Redesigning a minibinder against an AhpC/TSA family protein, variant by variant

The target is an AhpC/TSA family protein, and the chain shown may be one domain of it.
Target sequence: MKKYSIIFIFLLTIIACNKRKLSEDEEHLNMYFNEKQHTDLSKLNNYFIVVISGNCGSCTEKTIKFLKQLGDRKNYKFSDYKKIVIIPRNNSEVLDSMKNTNIEFIVDEGFELEKYGVNFQRNAFFEFKKSQLFYKDWLYLDNVDTISKKYGFILK
The binder is an 89-residue minibinder, which starts out as: DELFRLLMRYARNGGSPRDKRQLKREFRRNYPGRRAQRLFDDFLEEAQNFYRRFARYYPNTPESQQRLRRLMRRMYREFMKYLRRRGLQ

A model of the two together, with the target as the first chain:
């Protein structure tokens, strides 16, 4: 009994710590969008935010393939999710490749996202459920495949 | 931390082949696997591009250099944490 109580308390502590970290990212993203993009994220329900840092070409190529599949698919669990992509520069090749998708692009040339405390050094994926940050992970070359499978896609 | 010191030297010197060889030799001591080494190559590209972008958008002041070092260290620590999470040491 006491051993299970200690393990349970430890698990609750880990869960609370993770929620605090996600809550910080959520607050920083809310502030960034409100102040720099004039968008109240609390009015959105379910959505994705993807950050493309521009620092890794191969990571970005895989990220773009994932985003295209995420934006193209219809009548699908996530087809009603708003999809927002933050990029460090206006890049006509990236924008043209996804112009037939429902993805909204935001250009952040001035490193403003980093100033708000959201890491802009590498590609990142954020899922919001019911206006709350539910899941976050980095988009490394290797990890993009894992994230893609989580959402039901297989990249080549 | 010798690996991070080598990383900063590599980045400050513009990615010289000599600095890269030293950096990869040090990394390989604890991460000899081919997959870990490929991930490290991608990380070096990422770190160098970040360093260059920071230098483009921020003045070369002591404050900016302190911030750059802090951000490079965060990037490094997150990468090393990722390798450990994946069991690639």
């Amino acid at each position: 009994m006491k051993k299970y109580s200690i393990i349970f308390i430890f698990l609750l502590t880990i869960i609370a710590c993770n929620k605090r970290k996600l809550s910080e990212d959520e607050e920083h993203l809310n502030m960034y969008f409100n102040e720099k993009q004039h968008t109240d994220l609390s009015k959105l329900n379910n959505y994705f935010i993807v950050v493309i840092s521009g620092n890794c070409g191969s990571c970005t190529e895989k990220t773009i393939k994932f985003l295209k599949q995420l934006g193209d698919r219809k009548n699908y669990k996530f087809s009603d999710y708003k999809k927002i992509v933050i990029i460090p520069r206006n890049n006509s090749e990236v924008l043209d490749s996804m112009k037939n998708t429902n993805i909204e692009f935001i250009v952040d040339e001035g490193f403003e996202l980093e100033k708000y405390g959201v890491n802009f050094q590498r590609n990142a994926f954020f899922e919001f459920k019911k206006s709350q940050l539910f899941y976050k992970d980095w988009l490394y070359l290797d990890n993009v495949d894992t994230i893609s499978k989580k959402y039901g896609f297989i990249l080549k | 931390d010798e690996l991070f010191r080598l990383l900063m030297r590599y980045a400050r010197n513009g990615g010289s082949p000599r600095d890269k060889r030293q950096l990869k030799r040090e990394f390989r001591r604890n991460y000899p696997g081919r997959r870990a080494q490929r991930l490290f190559d991608d990380f070096l590209e990422e770190a160098q591009n970040f360093y260059r972008r920071f230098a483009r958008y921020y003045p070369n002041t002591p404050e900016s250099q302190q911030r750059l070092r802090r951000l490079m260290r965060r990037m490094y620590r997150e990468f090393m944490k990722y390798l450990r999470r994946r069991g690639l040491q």
Everything said here about structure and binding was computed; none of it was measured.

The verdict on A47I is reduced binding, by a plain margin in the prediction. The working design, at this point the starting sequence itself, therefore keeps A47. This alanine sits in the binder's third helix and has no lasting contact with the target. The isoleucine that replaces it is not placed reliably enough for its surroundings to be read. The contacts therefore don't explain the loss. One possibility is that the larger side chain disturbs the helix or its neighbors, but nothing in the model confirms it.

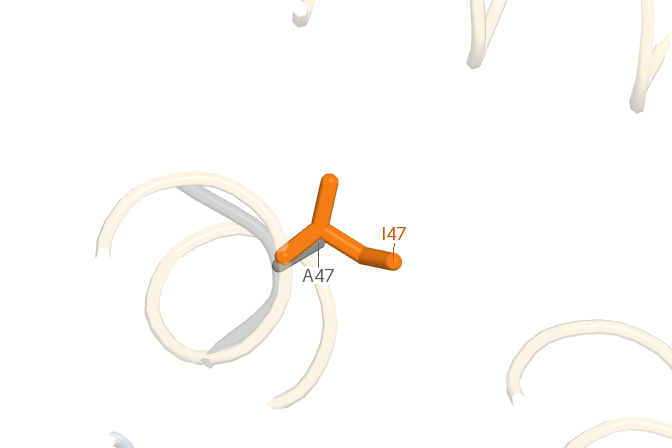
Close-up of A47I, with the old side chain in gray and the new one in orange; target residues would be blue, but none is close enough to be drawn. The close-ups each come from a single predicted structure, whose polar contacts are dashed; the text follows the consensus of the predictions, so the two can differ.

The E46F variant is set against the working design, and its predicted binding to the target is far inferior. The swap is dropped. E46, one helical turn before F50 in helix 3, lies against the target's N55, C56 and R122 and forms a salt bridge with R122. The model gives no trustworthy position for F46, so its new contacts are unknown. What is certain is that phenylalanine has no charge to offer the target's arginine, and losing that pairing probably accounts for much of the drop.

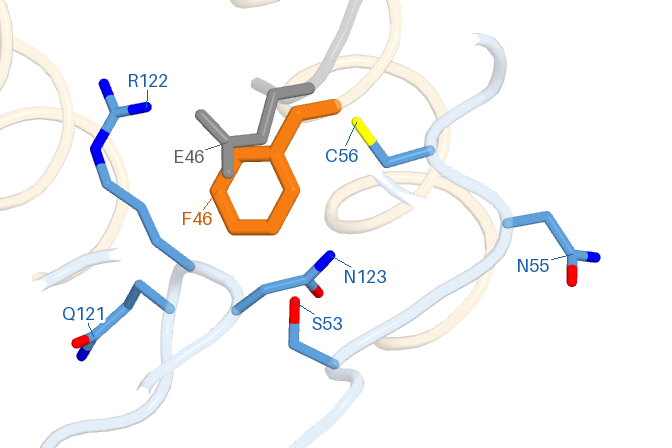
Close-up of E46F, with the target's S53, N55, C56, Q121, R122 and N123 drawn.

The model says E46Y + N49S greatly weakens the interface with the target, and neither swap is kept. In the working design, E46 pairs with the target's R122, while N49, further along the same helix, hydrogen-bonds through its side chain to the backbone of the target's N55 and rests against that residue. Neither Y46 nor S49 is modelled confidently. Tyrosine is polar but uncharged, so it can't replace the salt bridge, which is a likely part of the problem. Because the two swaps come together, the share due to N49S can't be told.

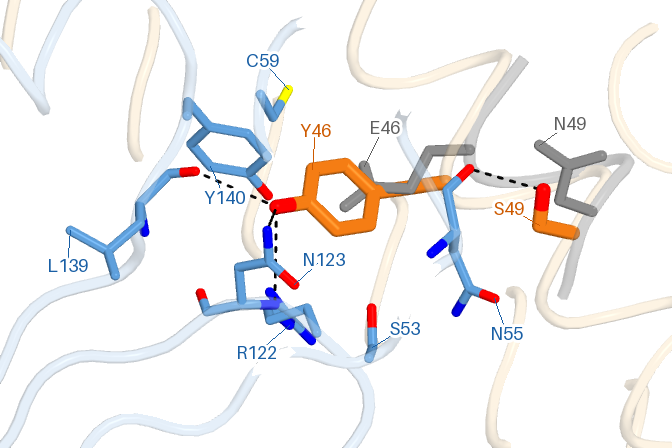
Close-up of E46Y + N49S, with the target's S53, N55, C59, R122, N123, L139 and Y140 drawn.

Next is the binder carrying E46H + F50Y, which is predicted to fall far short of the working design in binding the target. Both positions revert. E46 has the contacts already described, and F50 lies against the target's F111 and Q121. Neither new side chain has a dependable position in the model. Histidine lacks glutamate's negative charge, so the pairing with the target's R122 is probably lost here too. This variant alone doesn't show whether F50Y helps or hurts.

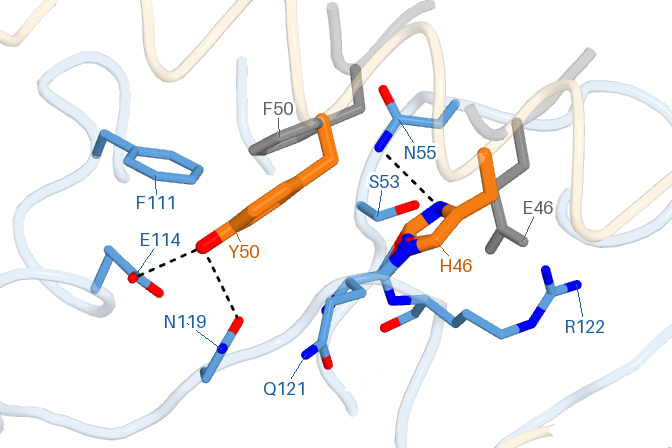
Close-up of E46H + F50Y, with the target's S53, N55, F111, E114, N119, Q121 and R122 drawn.

A note on F50Y + R85H: predicted binding goes up, and by a large margin. Both swaps enter the working design. Y50 keeps the contacts F50 had with the target's F111 and Q121, and adds contact and a hydrogen bond with E114. In helix 4, R85 gives up its salt bridge with the target's D137, and H85 has no steady partner. Elsewhere, L39 now touches the target's L141 and E46 reaches Y140, while R74 loses its salt bridge with E114 and its contact with N119. The tyrosine hydroxyl, which brings a polar group to E114 without giving up the aromatic ring, is a plausible source of the gain, but R85H arrives with it and may contribute.

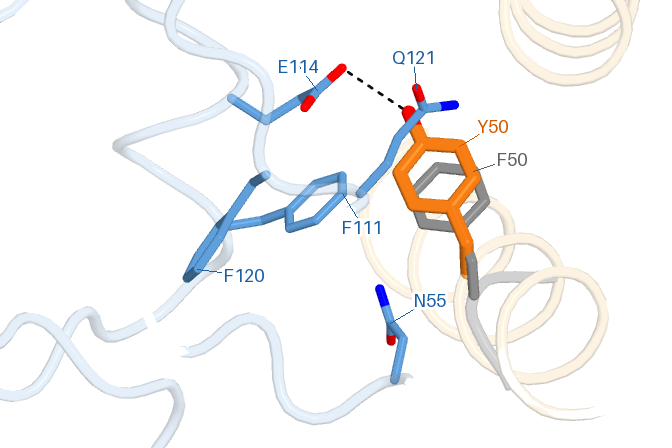
Close-up of F50Y, with the target's N55, F111, E114, F120 and Q121 drawn.

Introduced into the binder, E46R gives a predicted affinity that is severely compromised, and E46 stays. In the working design this glutamate now does a great deal: it forms a salt bridge with the target's R122, a hydrogen bond with Y140, a backbone-to-backbone hydrogen bond with N55, and contacts with N55, C56, R122 and Y140. R46 has no reliable placement. Arginine reverses the charge, so where E46 attracted the target's R122, R46 would be expected to repel it.

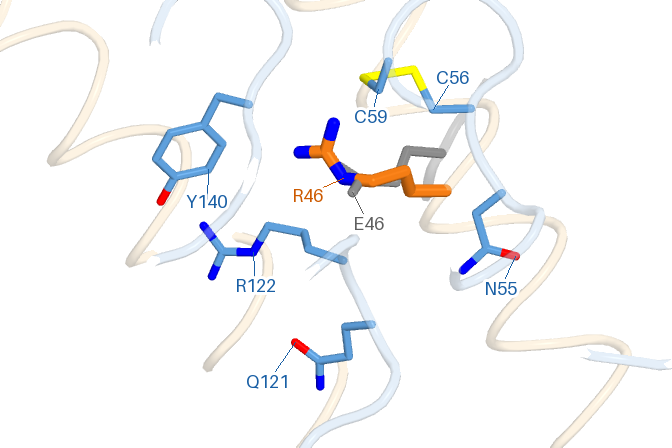
Close-up of E46R, with the target's N55, C56, C59, Q121, R122 and Y140 drawn.

The verdict on Y57I + R86Y is much reduced binding, as predicted, and the working design doesn't change. Y57, near the end of helix 3, sits against the target's G110 and F111; I57 keeps only F111. In helix 4, R86 has no more than glancing contact with the target's D142, N143 and T146, and Y86 gains a hydrogen bond to N143. Away from the swaps, E46 loses Y140 and R53 loses F120. Isoleucine has no aromatic ring to set against F111, which may matter, but the pair can't be separated and one new hydrogen bond evidently doesn't rescue it.

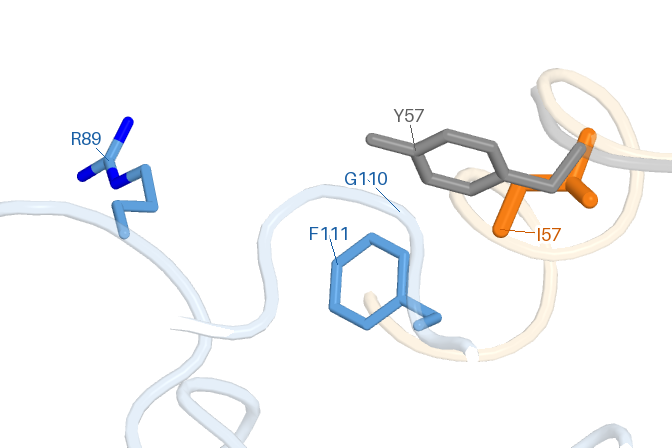
Close-up of Y57I, with the target's R89, G110 and F111 drawn.

The R53I + Y57Q variant is set against the working design, and its predicted binding is far inferior, so both original residues remain. The binder's R53 hydrogen-bonds through its side chain to the backbone of the target's own S53 and lies against F111 and F120. Y57 covers G110 and F111. Neither I53 nor Q57 can be placed with confidence. Isoleucine can't form a side-chain hydrogen bond and glutamine has no ring, so each swap removes something the interface appears to use. Which one costs more is not resolved.

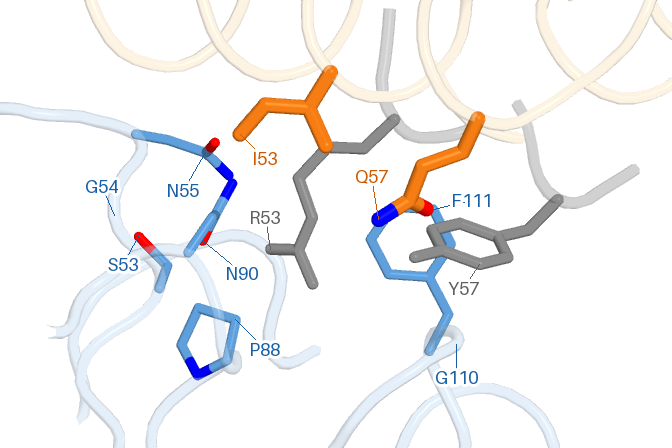
Close-up of R53I + Y57Q, with the target's S53, G54, N55, P88, N90, G110 and F111 drawn.

The model says M75G strengthens the interface with the target, by a plain margin, and the swap joins the working design. M75, in helix 4, rests against the target's Q121. G75 has no side chain to do so, but its backbone hydrogen-bonds to R122. In helix 3, D42 and E45 both come into contact with the target's C56, and E46 moves onto Q121 while letting go of C56 and Y140. L71 loses its backbone hydrogen bond to Q121. Glycine is the smallest residue, so the extra room may let the neighboring contacts resettle. That is an inference, and glycine inside a helix often carries a cost in stability.

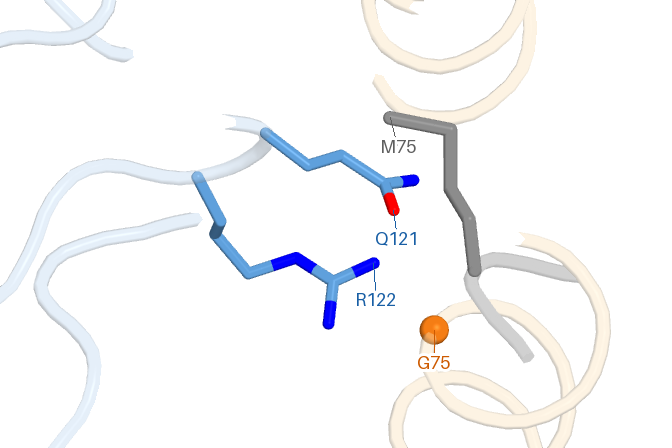
Close-up of M75G, with the target's Q121 and R122 drawn.

Next is the binder carrying E45F, which is predicted to do far worse than the working design in binding the target. E45 stays. This helix 3 residue touches the target's C56 and hydrogen-bonds through its side chain to the backbone of G57. F45 still touches C56 but has lost the hydrogen bond, which a phenylalanine side chain can't form. Changes spread along the helix: D42 leaves C56, E46 gives up its backbone hydrogen bond with N55, and L39 shifts from L141 to D142. New contacts from F43 to R122 and from E46 to C56 don't make up the difference.

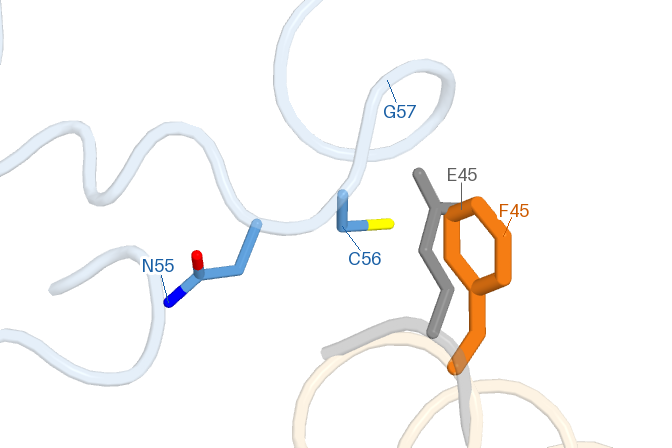
Close-up of E45F, with the target's N55, C56 and G57 drawn.

A note on D42E: predicted binding goes down, and by a lot, so D42 is retained. D42, near the start of helix 3, touches the target's C56 and hydrogen-bonds to S58. E42 turns instead to L141, touching it and hydrogen-bonding to its backbone. L39 loses its place on L141, E45 loses C56 and F54 loses F111. The charge is the same in both residues, so the difference is probably one of size: the longer side chain doesn't settle where the shorter one did.

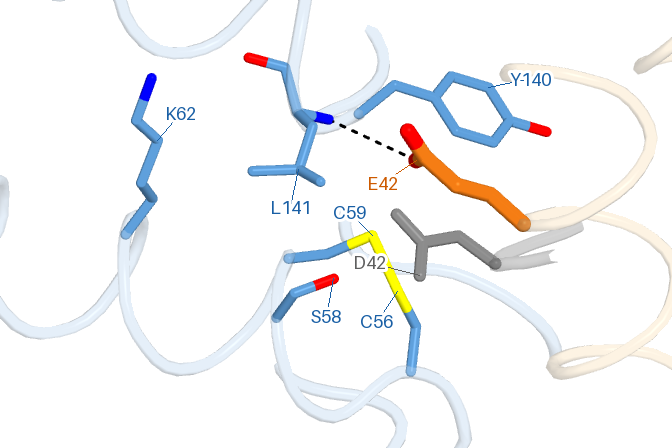
Close-up of D42E, with the target's C56, S58, C59, K62, Y140 and L141 drawn.

Introduced into the binder, L39M gives a predicted affinity that is about the same, and the working design keeps its leucine. L39 sits near the start of helix 3 and touches the target's L141. M39 gives up that contact and only grazes D142. Since losing it costs almost nothing in the prediction, the contact with L141 probably contributes little.

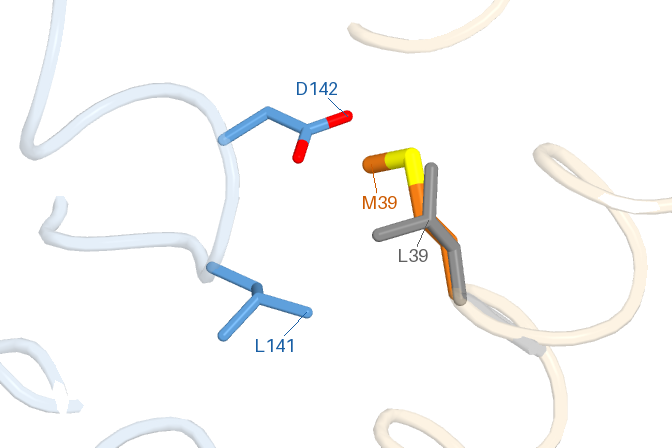
Close-up of L39M, with the target's L141 and D142 drawn.

The verdict on E46D + Y50F is strongly reduced binding in the prediction, and neither swap is adopted. E46 has a salt bridge with the target's R122 and a hydrogen bond to Q121; D46 touches only N55. Y50 has hydrogen bonds to E114 and N119 and contacts with F111, E114, F120 and Q121; F50 keeps just F111 and Q121. R53 also loses F120, and Y57 its hydrogen bond to the backbone of E109. Aspartate has the right charge but is shorter, so it may not reach R122, while phenylalanine lacks the hydroxyl. The two effects can't be divided.

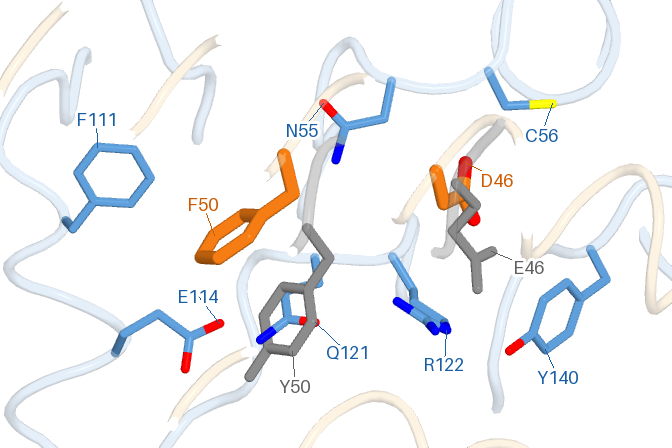
Close-up of E46D + Y50F, with the target's N55, C56, F111, E114, Q121, R122 and Y140 drawn.

The R53N variant is set against the working design, and its predicted binding is found to be inferior, by a plain rather than a large margin. R53 remains. Its side chain hydrogen-bonds to the backbone of the target's S53 and lies against F111 and F120. N53 hydrogen-bonds to N55 instead and keeps F111 but not F120. Y57 also loses its hydrogen bond to the backbone of E109. Asparagine is polar but much smaller than arginine, which probably explains why it covers less of the target.

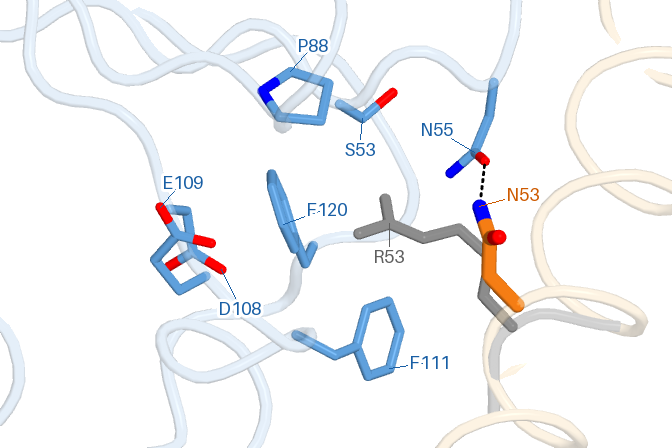
Close-up of R53N, with the target's S53, N55, P88, D108, E109, F111 and F120 drawn.

The model says D42R greatly weakens the interface with the target, and D42 is kept again. The aspartate touches the target's C56 and hydrogen-bonds to S58, whereas R42 has no position that can be trusted. Arginine is both larger and oppositely charged. As the longer glutamate also fared badly here, size alone could be enough to cause trouble, with the reversed charge perhaps adding to it.

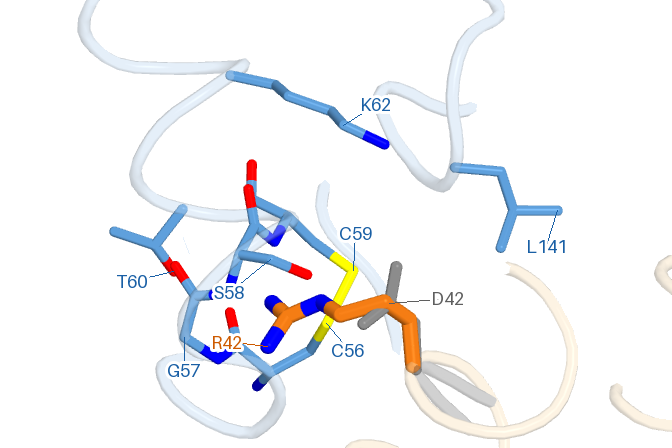
Close-up of D42R, with the variant laid onto the earlier design's pose and the target's C56, G57, S58, C59, T60, K62 and L141 drawn.

Next is the binder carrying E78M, which is predicted to bind the target far less well than the working design. E78 stays. From helix 4 it forms a salt bridge with the target's R122 and also touches and hydrogen-bonds to W138. M78 has no steady contact, and the whole binder shifts on the target. E45 loses C56, F54 loses F111, and R86 loses its salt bridge with D142. Methionine is uncharged and can't pair with R122, which is a likely reason for the drop.

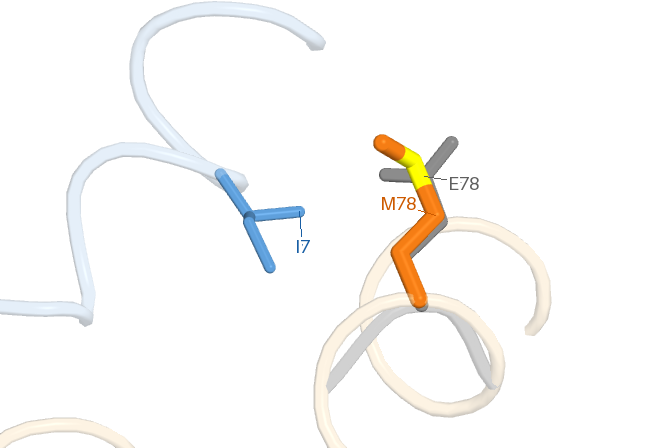
Close-up of E78M, with the old binder laid onto the new pose and the target's I7 drawn.

A note on L39V + E46N: predicted binding goes down sharply, and both swaps are set aside. V39 has no steady contact, where L39 touched the target's L141. N46 keeps the backbone hydrogen bond with N55 and still touches N55 and R122, with a side-chain hydrogen bond to the backbone of Q121, but the salt bridge with R122 is gone. R67 and L71 gain hydrogen bonds to E114 and Q121, while E45 loses C56, F54 loses F111 and R86 loses its salt bridge with D142. Asparagine is neutral, so the missing charge is the likelier cause, though L39V can't be ruled out as a contributor.

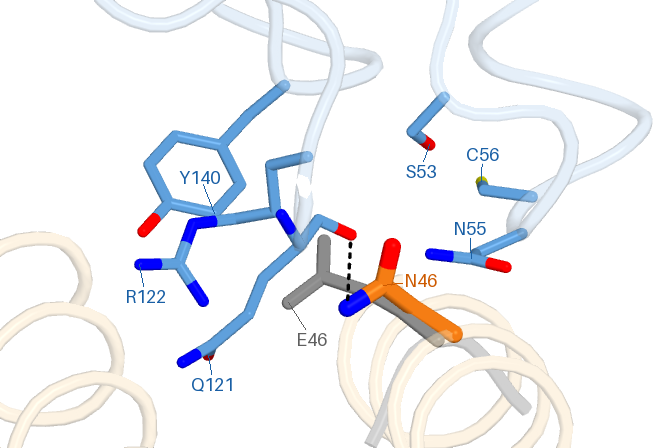
Close-up of E46N, with the target's S53, N55, C56, Q121, R122 and Y140 drawn.

Introduced into the binder, L39Y gives a predicted affinity that is essentially conserved, so the working design keeps L39. Y39 still touches the target's L141 and adds a hydrogen bond to D142. At the same time, Y82 loses its hydrogen bond to the backbone of N143 and R86 its salt bridge with D142. The gain and the losses may roughly cancel.

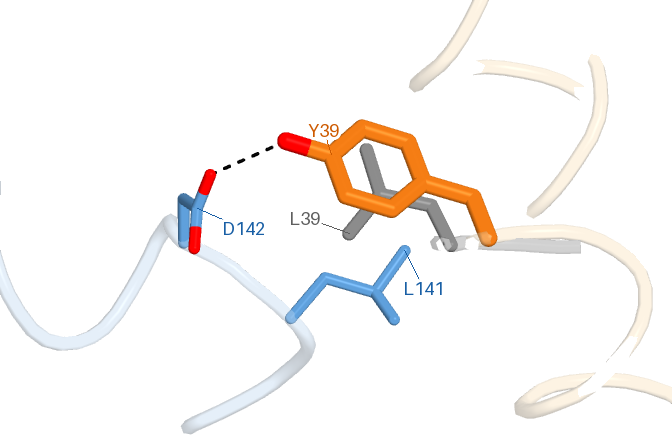
Close-up of L39Y, with the target's L141 and D142 drawn.

The best design of the run is the starting sequence with F50Y, R85H and M75G, and its predicted binding is far better than that of the start.
Final binder sequence: DELFRLLMRYARNGGSPRDKRQLKREFRRNYPGRRAQRLFDDFLEEAQNYYRRFARYYPNTPESQQRLRRLMRRGYREFMKYLRHRGLQ

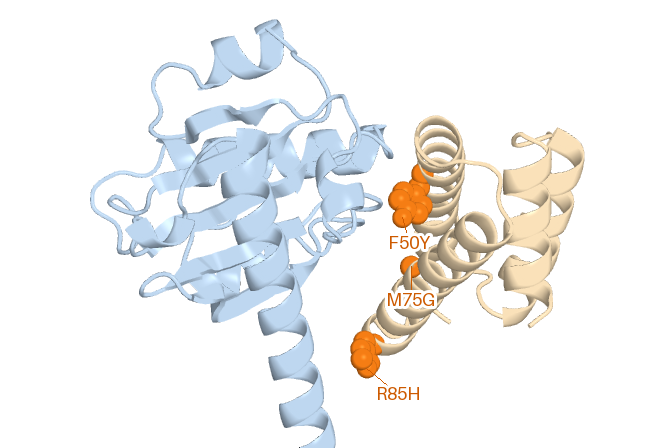
The whole final complex, with the target in pale blue, the binder in pale orange, and the side chains that differ from the start as orange spheres.

Taken together, the predictions favor a binder that meets this target with a polar, largely acidic face on helix 3, backed by an acid on helix 4. The clearest requirement is at position 46, which faces the target's R122. Phenylalanine and arginine each fail badly there on their own, and tyrosine, histidine, aspartate and asparagine all appear in pairs that fail badly. Glutamate, with both its charge and its length, is the only residue tried that holds up. E78 approaches the same arginine from helix 4 and also meets W138, and replacing it with methionine is predicted to be costly.

Near the target's C56, G57 and S58, the predictions favor short, acidic D42 and hydrogen-bonding E45. Lengthening or reversing the charge at 42 is expected to hurt, as is a greasy ring at 45.

Around the target's F111, the favored side chains combine a broad surface with a polar group. R53 does better than asparagine. Y50 is part of the largest gain and its removal part of a large loss, but it was never tested alone, so its value is likely rather than settled. Y57 also looks worth keeping, although both of its replacements were tried only alongside other swaps.

Some positions are more forgiving. At 39, methionine and tyrosine are predicted to do as well as leucine, so it is a reasonable place to change other properties. At 75, glycine is favored over methionine. Position 85 appears able to give up its arginine, at least when Y50 is present. Position 47 touches nothing, yet isoleucine there is still predicted to hurt, a reminder that a residue without contacts is not always free to change.

What to avoid, then, is removing or reversing the acids that face R122, putting bulk where D42 sits, and trading hydrogen-bonding side chains for greasy ones along helix 3.